Designing a minibinder against the bacterial endoribonuclease YbeY

The target is bacterial endoribonuclease YbeY: MRTYPARLAQDRRQLYPGAHGHPARSGGIPLANGRPQMTRHTYDGRQLNTTFSLSQTEGIAPLPGNAEAALLNVAAHVAAVQALPAEVRIVFVTDEYMAGLNTNYRAKEGTTDVLSFDLGSTPGQPSSGEIYISLPQAERQALALTVPVFEEVARLLTHGLLHLAGWIHDTRDQLLAMESETERFLNDTELNIPL

The starting binder is: MPKKKRARFKLLFEFELSNGETYYVTAYASSPYGYDYDDEDYDDEDDEDEETRLQRLMRAIALALQRLKERLDRRLRRRRRR

In silico complex, binder last:
């Protein structure tokens, strides 16, 4: 697993119009996709100041490419609206990873679904944040809610990103506002994607 | 509908890196569903396990912070090798 250095190298990918349905064609029109470890994204015609990486620990299969691209598009949407760190790592993990490798207790179910770390910035380094999502926990939550797994994962990701953008929920009104903002981002995204 | 209340934690940590500089990390742990008792219809027989689940959460946070600190220290050593 490798972090990318912060870089603002010109991303030569062209803008993709935000039509419903599916990505632009590749032949001579703006290309939609960077590689999975690409650091630069665009949303709604503009380049973003945040680079994302998406990875998994052992025990988590690589996400299908269309699901990964859609999750990165959710993240790009948040970055277009919210001030996020310059680098954000998104890591999918097992329950065992989330609970710790040293525990001999069988963590029958992880209790933590998402952890977000705002690392701030240090001199000479870009600001950064990290989001850890337990995929097995998200799957259990999606089943309990009778929603697609992708939707629950996207919800957890959006929640983590809003925290990195400085959203807080110390009061009930703040929590409701954060949940409402999360739903706004989800409503703009195709959520019925196999994961 | 399933559980409605979420457990939310905001924790601030202070690291001292190998060059003596101080680094602050804010950790957020949240779940849209949390573990709460607002749902009367579902008695969780593992209510005594909520403290254990919180301890596991804190362990997960500590491990992630330890991995982060090690990564930051490695980056710092590389910069000093110029």
């Amino acid at each position: 697993m490798r972090t990318y250095p912060a870089r603002l190298a010109q991303d030569r990918r062209q803008l993709y119009p935000g039509a419903h349905g599916h990505p632009a064609r590749s032949g001579g029109i703006p290309l939609a996709n960077g590689r999975p470890q690409m650091t630069r994204h665009t949303y709604d015609g503009r380049q973003l100041n945040t680079t994302f990486s998406l990875s998994q620990t052992e025990g988590i299969a690589p996400l299908p490419g269309n699901a990964e691209a859609a999750l990165l598009n959710v993240a790009a949407h948040v970055a277009a609206v919210q001030a996020l760190p310059a680098e954000v790592r998104i890591v999918f993990v097992t329950d065992e990873y989330m609970a710790g490798l040293n525990t001999n207790y069988r963590a029958k179910e992880g209790t933590t679904d998402v952890l977000s770390f705002d690392l701030g910035s240090t001199p000479g380094q870009p600001s950064s944040g990290e989001i850890y999502i337990s995929l097995p926990q998200a799957e259990r939550q999606a089943l309990a809610l009778t929603v697609p797994v992708f939707e629950e994962v996207a919800r957890l990701l959006t929640h983590g990103l809003l925290h990195l953008a400085g959203w807080i929920h110390d009061t009930r009104d703040q929590l409701l506002a954060m949940e409402s903002e999360t739903e706004r981002f989800l409503n703009d995204t195709e959520l019925n994607i196999p994961l | 509908m399933p559980k409605k209340k979420r457990a939310r934690f905001k924790l601030l940590f202070e690291f001292e890196l190998s060059n003596g500089e101080t680094y602050y990390v804010t950790a957020y742990a949240s779940s849209p569903y949390g573990y709460d008792y607002d749902d009367e219809d579902y008695d969780d027989e593992d209510d005594e396990d909520e403290e254990t689940r919180l301890q596991r959460l804190m362990r997960a946070i500590a491990l992630a912070l330890q991995r982060l600190k090690e990564r930051l220290d490695r980056r710092l050593r590389r910069r000093r090798r110029r």

All structures and binding outcomes here are computed predictions, with no measured affinities behind them.

The first variant changes A to T at position 64, in the binder's helix, where alanine rests against target F117. The result is a better predicted binder and becomes the running best. T64 keeps the contact with target F117 and also reaches Y132 as the binder shifts. A slightly larger side chain probably fills the space beside these aromatic rings more fully.

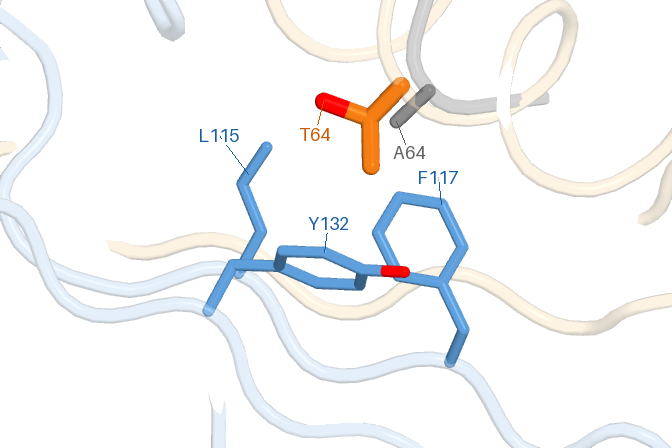
A to T at position 64, with the old side chain gray, the new one orange, and target L115, F117 and Y132 blue. Here and below, any dashes link polar atoms that lie close in one sampled model; the discussion ignores those that don't recur across predictions.

Next comes K to R at position 10, in the binder's first strand, where lysine has no steady target contact. Predicted binding is about the same, so the substitution is not kept. R10 lies against target I168 and forms a salt bridge with D170. Exposed charge pairs may gain little over their interactions with water.

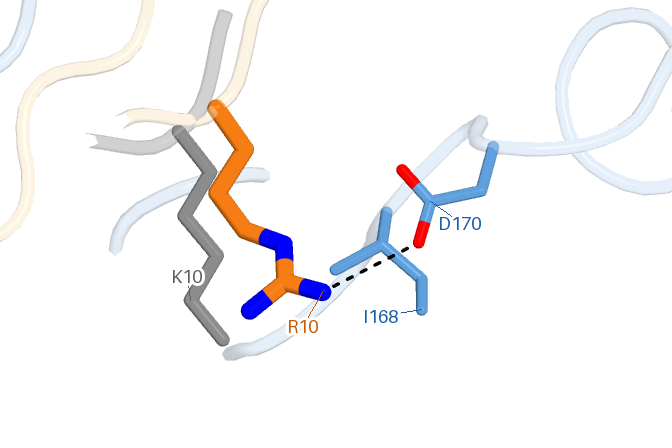
K to R at position 10, beside target I168 and D170.

Three substitutions in the second strand come together: A to L at position 27, P to K at 32 and Y to Q at 33. Binder A27 sits against target F117, while P32 and Y33 only graze target D113 and Q141, respectively. This variant is a far poorer predicted binder and is dropped. It cannot be placed reliably on the target, so there are no new contacts to interpret. Crowding by leucine is one possibility, but no single substitution can be blamed.

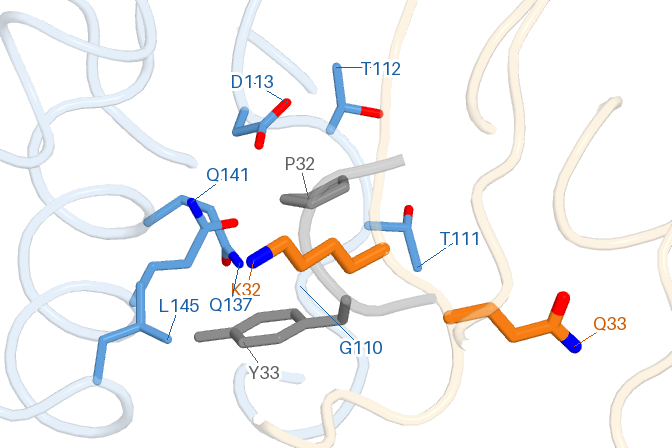
P to K at position 32 and Y to Q at 33, with target D113, Q137, Q141 and L145.

Another variant changes only P to V at position 32, replacing the proline that grazes target D113. It is predicted to bind far more tightly and becomes the running best. V32 settles against target Q141 and the binder repositions: its K4 meets target L145 and pairs with E152, and its R6 pairs with target D113, although some contacts elsewhere are lost. Valine suits a strand and restores the backbone NH that proline lacks, which may let this region seat better.

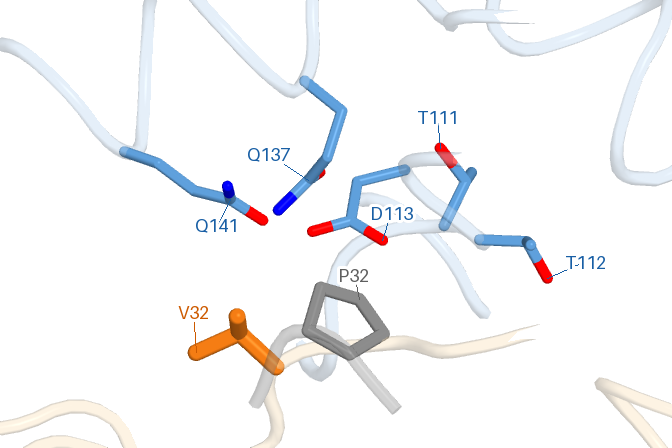
P to V at position 32, near target D113, Q137 and Q141.

The next variant combines R to I at position 6, E to H at 48, I to V at 61 and L to F at 63. Binder R6 pairs with target D113, and loop residue E48 lies against the like-charged target E109. In the helix, I61 contacts target F117 and L63 skims target M98 through G100. The combination is predicted to be very harmful and is discarded. I6 and H48 have no steady partners, V61 makes only faint contact, and F63 meets target G100. Losing a salt bridge and hydrophobic packing may outweigh any relief of charge repulsion.

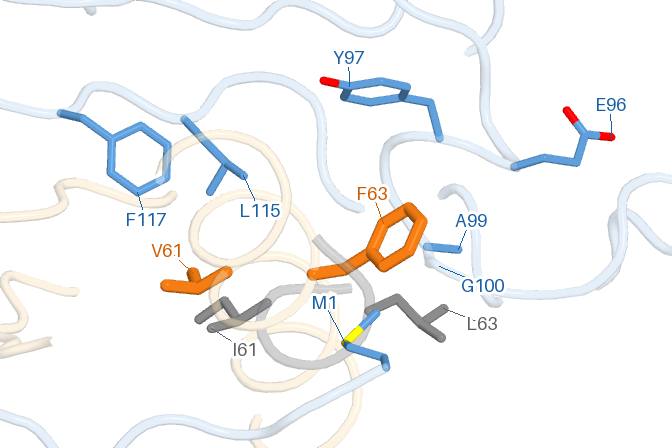
L to F at position 63 and I to V at 61, with target A99, G100, L115 and F117.

Y to F at position 24 is then tried with T to I at 64 and R to Y at 71. Binder Y24 brushes target D118 through G120, T64 nestles among target L115, F117 and Y132, and R71 pairs with target E130 beside R89. Predicted binding is much weaker, and the running best stands. F24 remains peripheral, I64 trades target L115 for Y97, and Y71 merely grazes target E87. The lost salt bridge and extra bulk at 64 are both plausible causes.

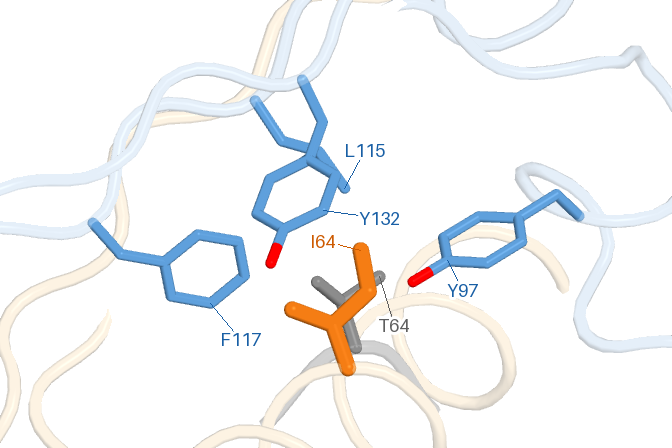
T to I at position 64, among target Y97, L115, F117 and Y132.

Near the binder's N terminus, P to I at position 2 replaces a loop residue in light contact with target A144 and L145. The variant is a much poorer predicted binder and is set aside. Isoleucine makes the same light contacts, so these do not explain the result. Farther away, binder S30 loses a hydrogen bond to target D113 and binder A60 changes partners, suggesting an indirect effect.

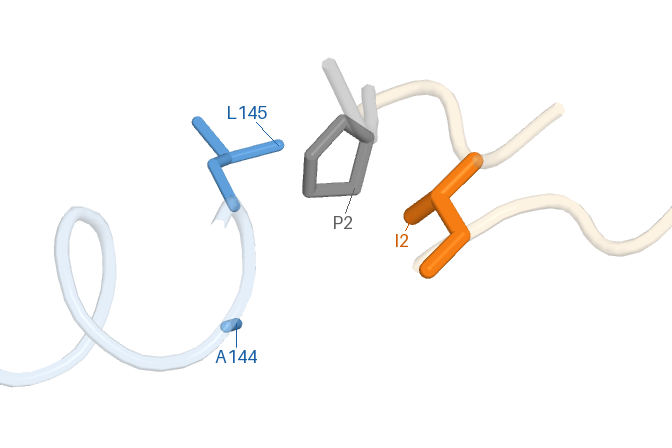
P to I at position 2, beside target A144 and L145.

The first strand next receives R to H at position 8, K to R at 10 and L to K at 12. Binder R8 contacts target H169 and L175 and pairs with E179, K10 skims target R2 and I168, and L12 has no steady partner. Together the substitutions are predicted to be helpful, and all three enter the running best. H8 retains target H169, R10 engages target I168 and D170, and K12 stays free. Since R10 alone made little difference earlier, the gain may come from the other substitutions or from the combination.

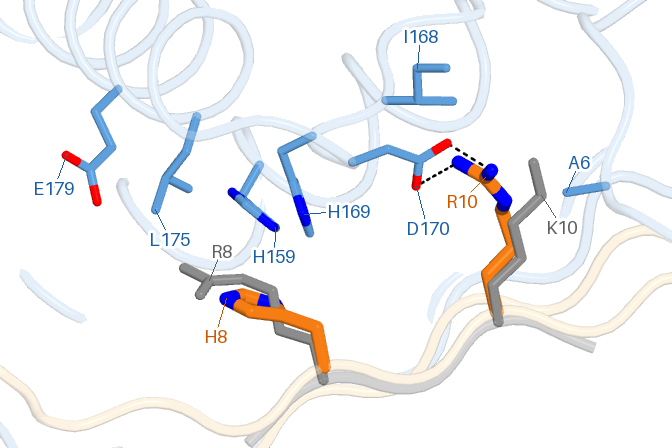
K to R at position 10 and R to H at 8, with target I168, H169, D170 and E179.

Another variant carries E to L at position 14, Y to F at 23, V to N at 25 and Y to D at 35. Binder E14 has no steady contact. On the second strand, Y23 meets target L119, V25 meets target F117 and L119, and Y35 meets target A144 and L145. This design is predicted to bind far more weakly and is not kept. L14 stays free, F23 moves to target T122, N25 moves to target D118, and D35 loses contact. Placing polar residues at two hydrophobic patches is a likely cost.

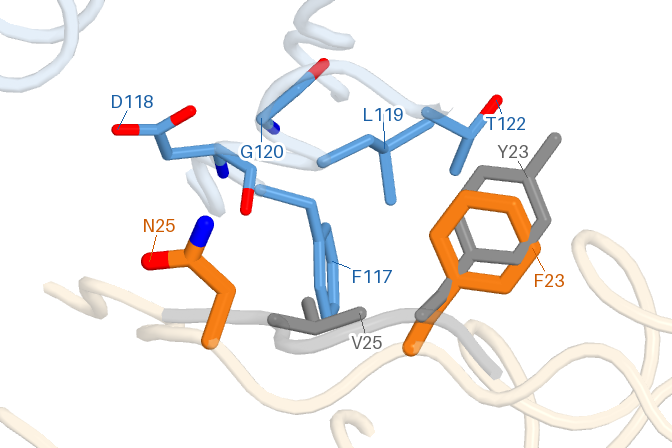
V to N at position 25 and Y to F at 23, with target F117, D118, L119 and T122.

R to L at position 10 comes with A to G at 29 and S to H at 30. Binder R10 engages target I168 and D170, A29 lightly touches target T112, V114 and L115, and S30 forms backbone hydrogen bonds with target D113 and V114. A far poorer predicted binder results, leaving the running best unchanged. H30 keeps the backbone bonds and adds hydrogen bonds to target H159 and H163, but the binder shifts and its salt bridges from positions 6 and 10 disappear. Those losses, perhaps with a strand loosened by glycine, may outweigh the added contacts.

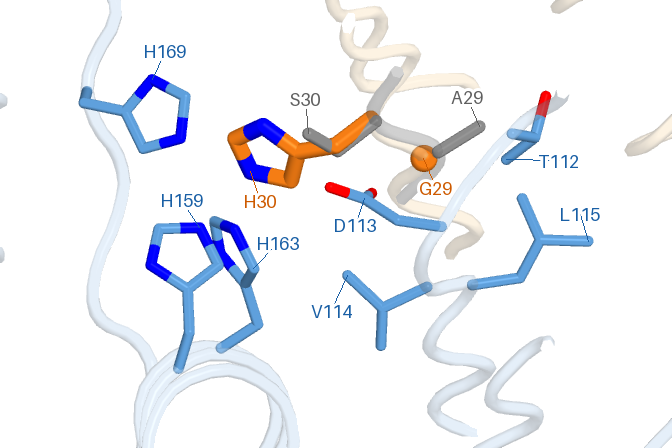
S to H at position 30 and A to G at 29, with target D113, V114, H159 and H163.

In the helix, L to W at position 65 enlarges a residue resting on target F117. The substitution is predicted to be harmless but offers no gain, so leucine stays. Tryptophan contacts the same phenylalanine, suggesting that there is room for its rings but little extra for them to grip.

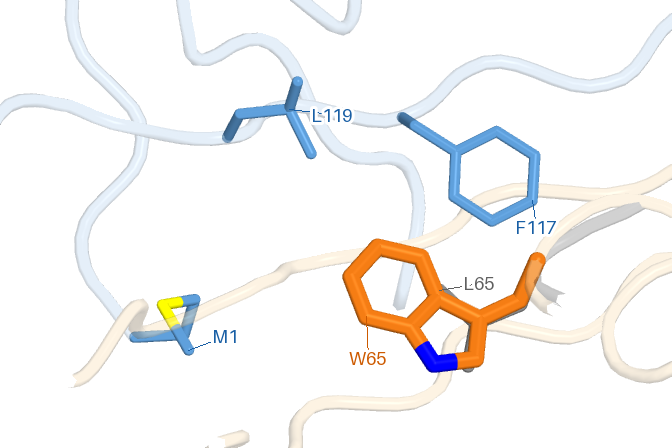
L to W at position 65, near target M1, F117 and L119.

K to V at position 12 alters a first-strand residue with no steady target contact. It is predicted to be very harmful and is rejected. V12 picks up target L8, while binder L63 loses target A99 and binder L68 loses target F117. A hydrophobic side chain here may draw the target's N-terminal segment into a less favorable arrangement.

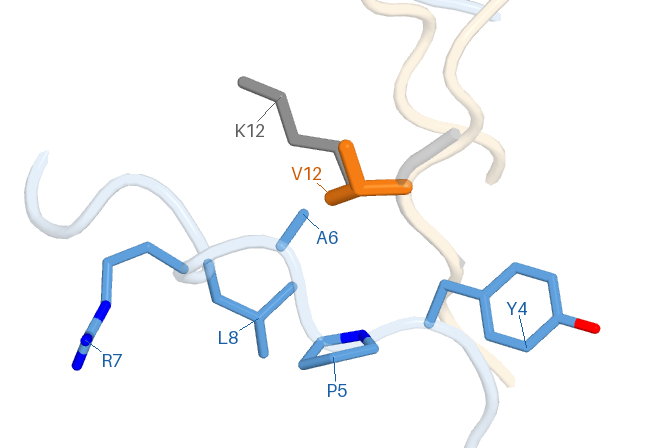
K to V at position 12, beside target Y4 through L8.

The same free lysine is then given the opposite charge, with K to E at position 12. Predicted binding hardly changes, and K12 remains. Glutamate also finds no steady partner. The position appears to prefer a polar residue of either charge, consistent with both the valine result and the earlier gain when leucine was among the residues replaced.

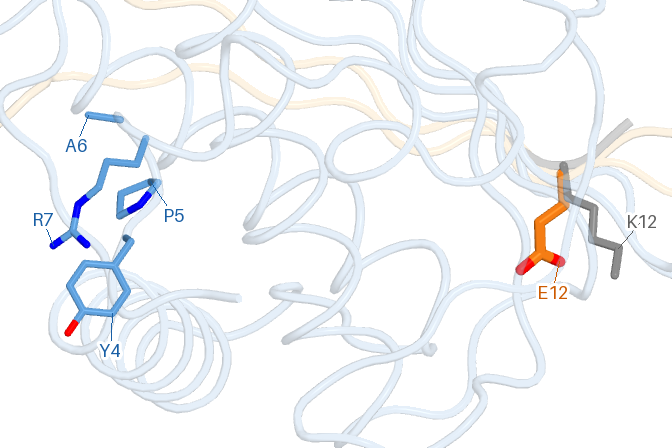
K to E at position 12, beside target Y4 through R7.

The next variant makes F to L at position 15, Y to L at 23, S to G at 31 and L to I at 68. Binder F15 has no steady partner, Y23 contacts target L119, S31 skims target T111 through D113, and helix residue L68 meets target F117, L119 and E130. This is a better predicted binder, and all four substitutions join the running best. L15 reaches target M1, L23 moves to target T122, G31 stays in light contact, and I68 adds target Y132. A closer fit against the aromatic patch could contribute, though no substitution is tested alone.

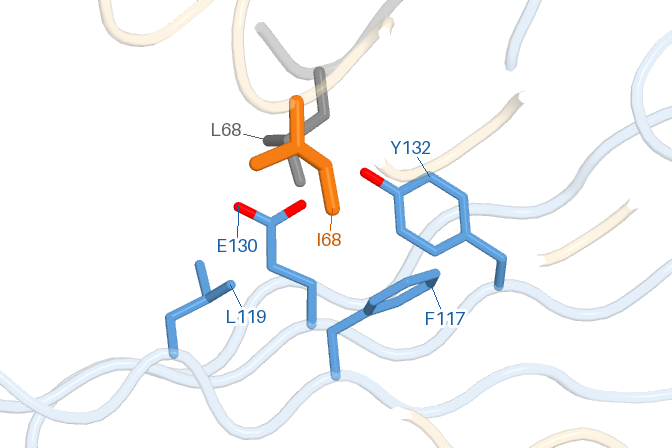
L to I at position 68, among target F117, L119, E130 and Y132.

F to L at position 9 is combined with V to L at 32, L to R at 54 and M to A at 58. Of the old residues, only V32 has a steady partner, target Q141. The variant is predicted to bind about as tightly and is not carried forward. L32 keeps that contact and the other three remain off the interface, although the binder shifts and loses some contacts, including its K4 salt bridge. Position 32 seems to accept either aliphatic side chain.

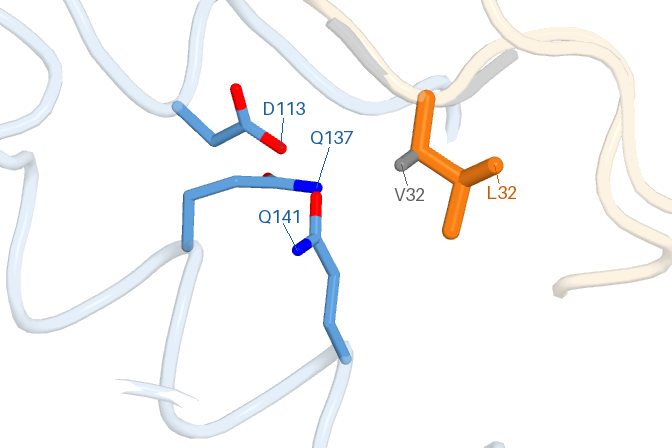
V to L at position 32, near target D113, Q137 and Q141.

K to L at position 5 replaces another first-strand lysine without a steady partner. The design is predicted to bind more weakly, so lysine is retained. L5 makes no steady contact either, but the binder moves, gaining packing around target F117 and L119 while its M1 and K4 leave target L145 and its K4 separates from target E152. The substitution may act by changing how neighboring residues sit.

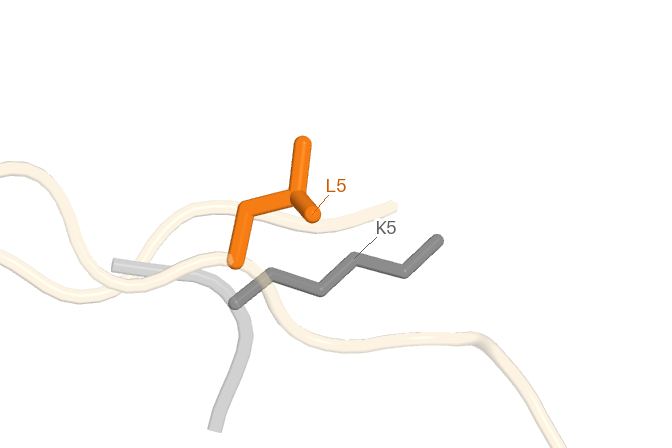
K to L at position 5, with no target residue close enough to be drawn.

L to H at position 57 changes a helix residue lying against target T112. The predicted effect is neutral, and the running best holds. H57 keeps the packing and adds a hydrogen bond to that threonine, while binder F13 loses target T3. The new bond may only repay the cost of taking polar groups out of water.

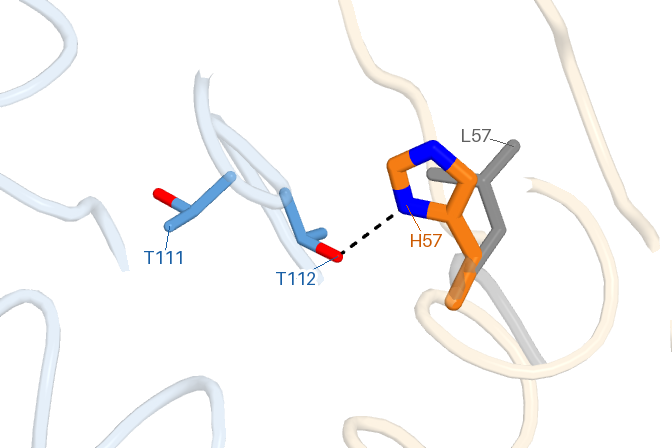
L to H at position 57, beside target T111 and T112.

The overall best design carries H8, R10, K12, L15, L23, G31, V32, T64 and I68. It is predicted to bind far more tightly than the starting binder, with a confidently modelled interface.

Its sequence is: MPKKKRAHFRLKFELELSNGETLYVTAYASGVYGYDYDDEDYDDEDDEDEETRLQRLMRAIALTLQRIKERLDRRLRRRRRR

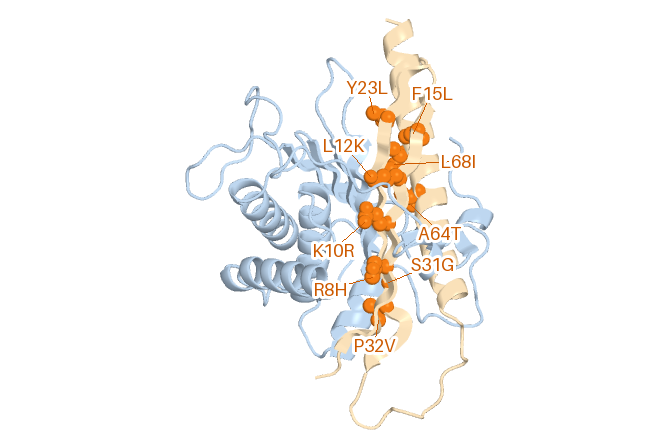
The final complex, with the target pale blue, the binder pale orange and the side chains that differ from the start as orange spheres.

The predictions favor a binder that pairs a strand with target D113 through D118, using the backbone of binder positions 26, 28 and 30, and covers the hydrophobic surface of target L115, F117, L119 and Y132. Binder V25, A27, A60, T64, L65 and I68 supply that cover. Threonine is preferred to alanine at 64, while 65 accepts leucine or tryptophan. The clearest single gain comes from valine in place of proline at 32, against target Q141, and leucine also appears acceptable there.

Around this center, the favored design keeps Y35 against target A144 and L145, H8 against target H169, and positive side chains at 4, 10 and 71 opposite target E152, D170 and E130. Variants that remove the salt bridges from binder positions 6, 10 or 71, or put polar residues at 25 and 35, fare much worse, though always alongside other substitutions. The predictions also favor keeping proline at binder position 2 and avoiding hydrophobic replacements at 5 and 12, even though these residues make little direct contact. An added hydrogen bond or salt bridge does not by itself ensure tighter predicted binding.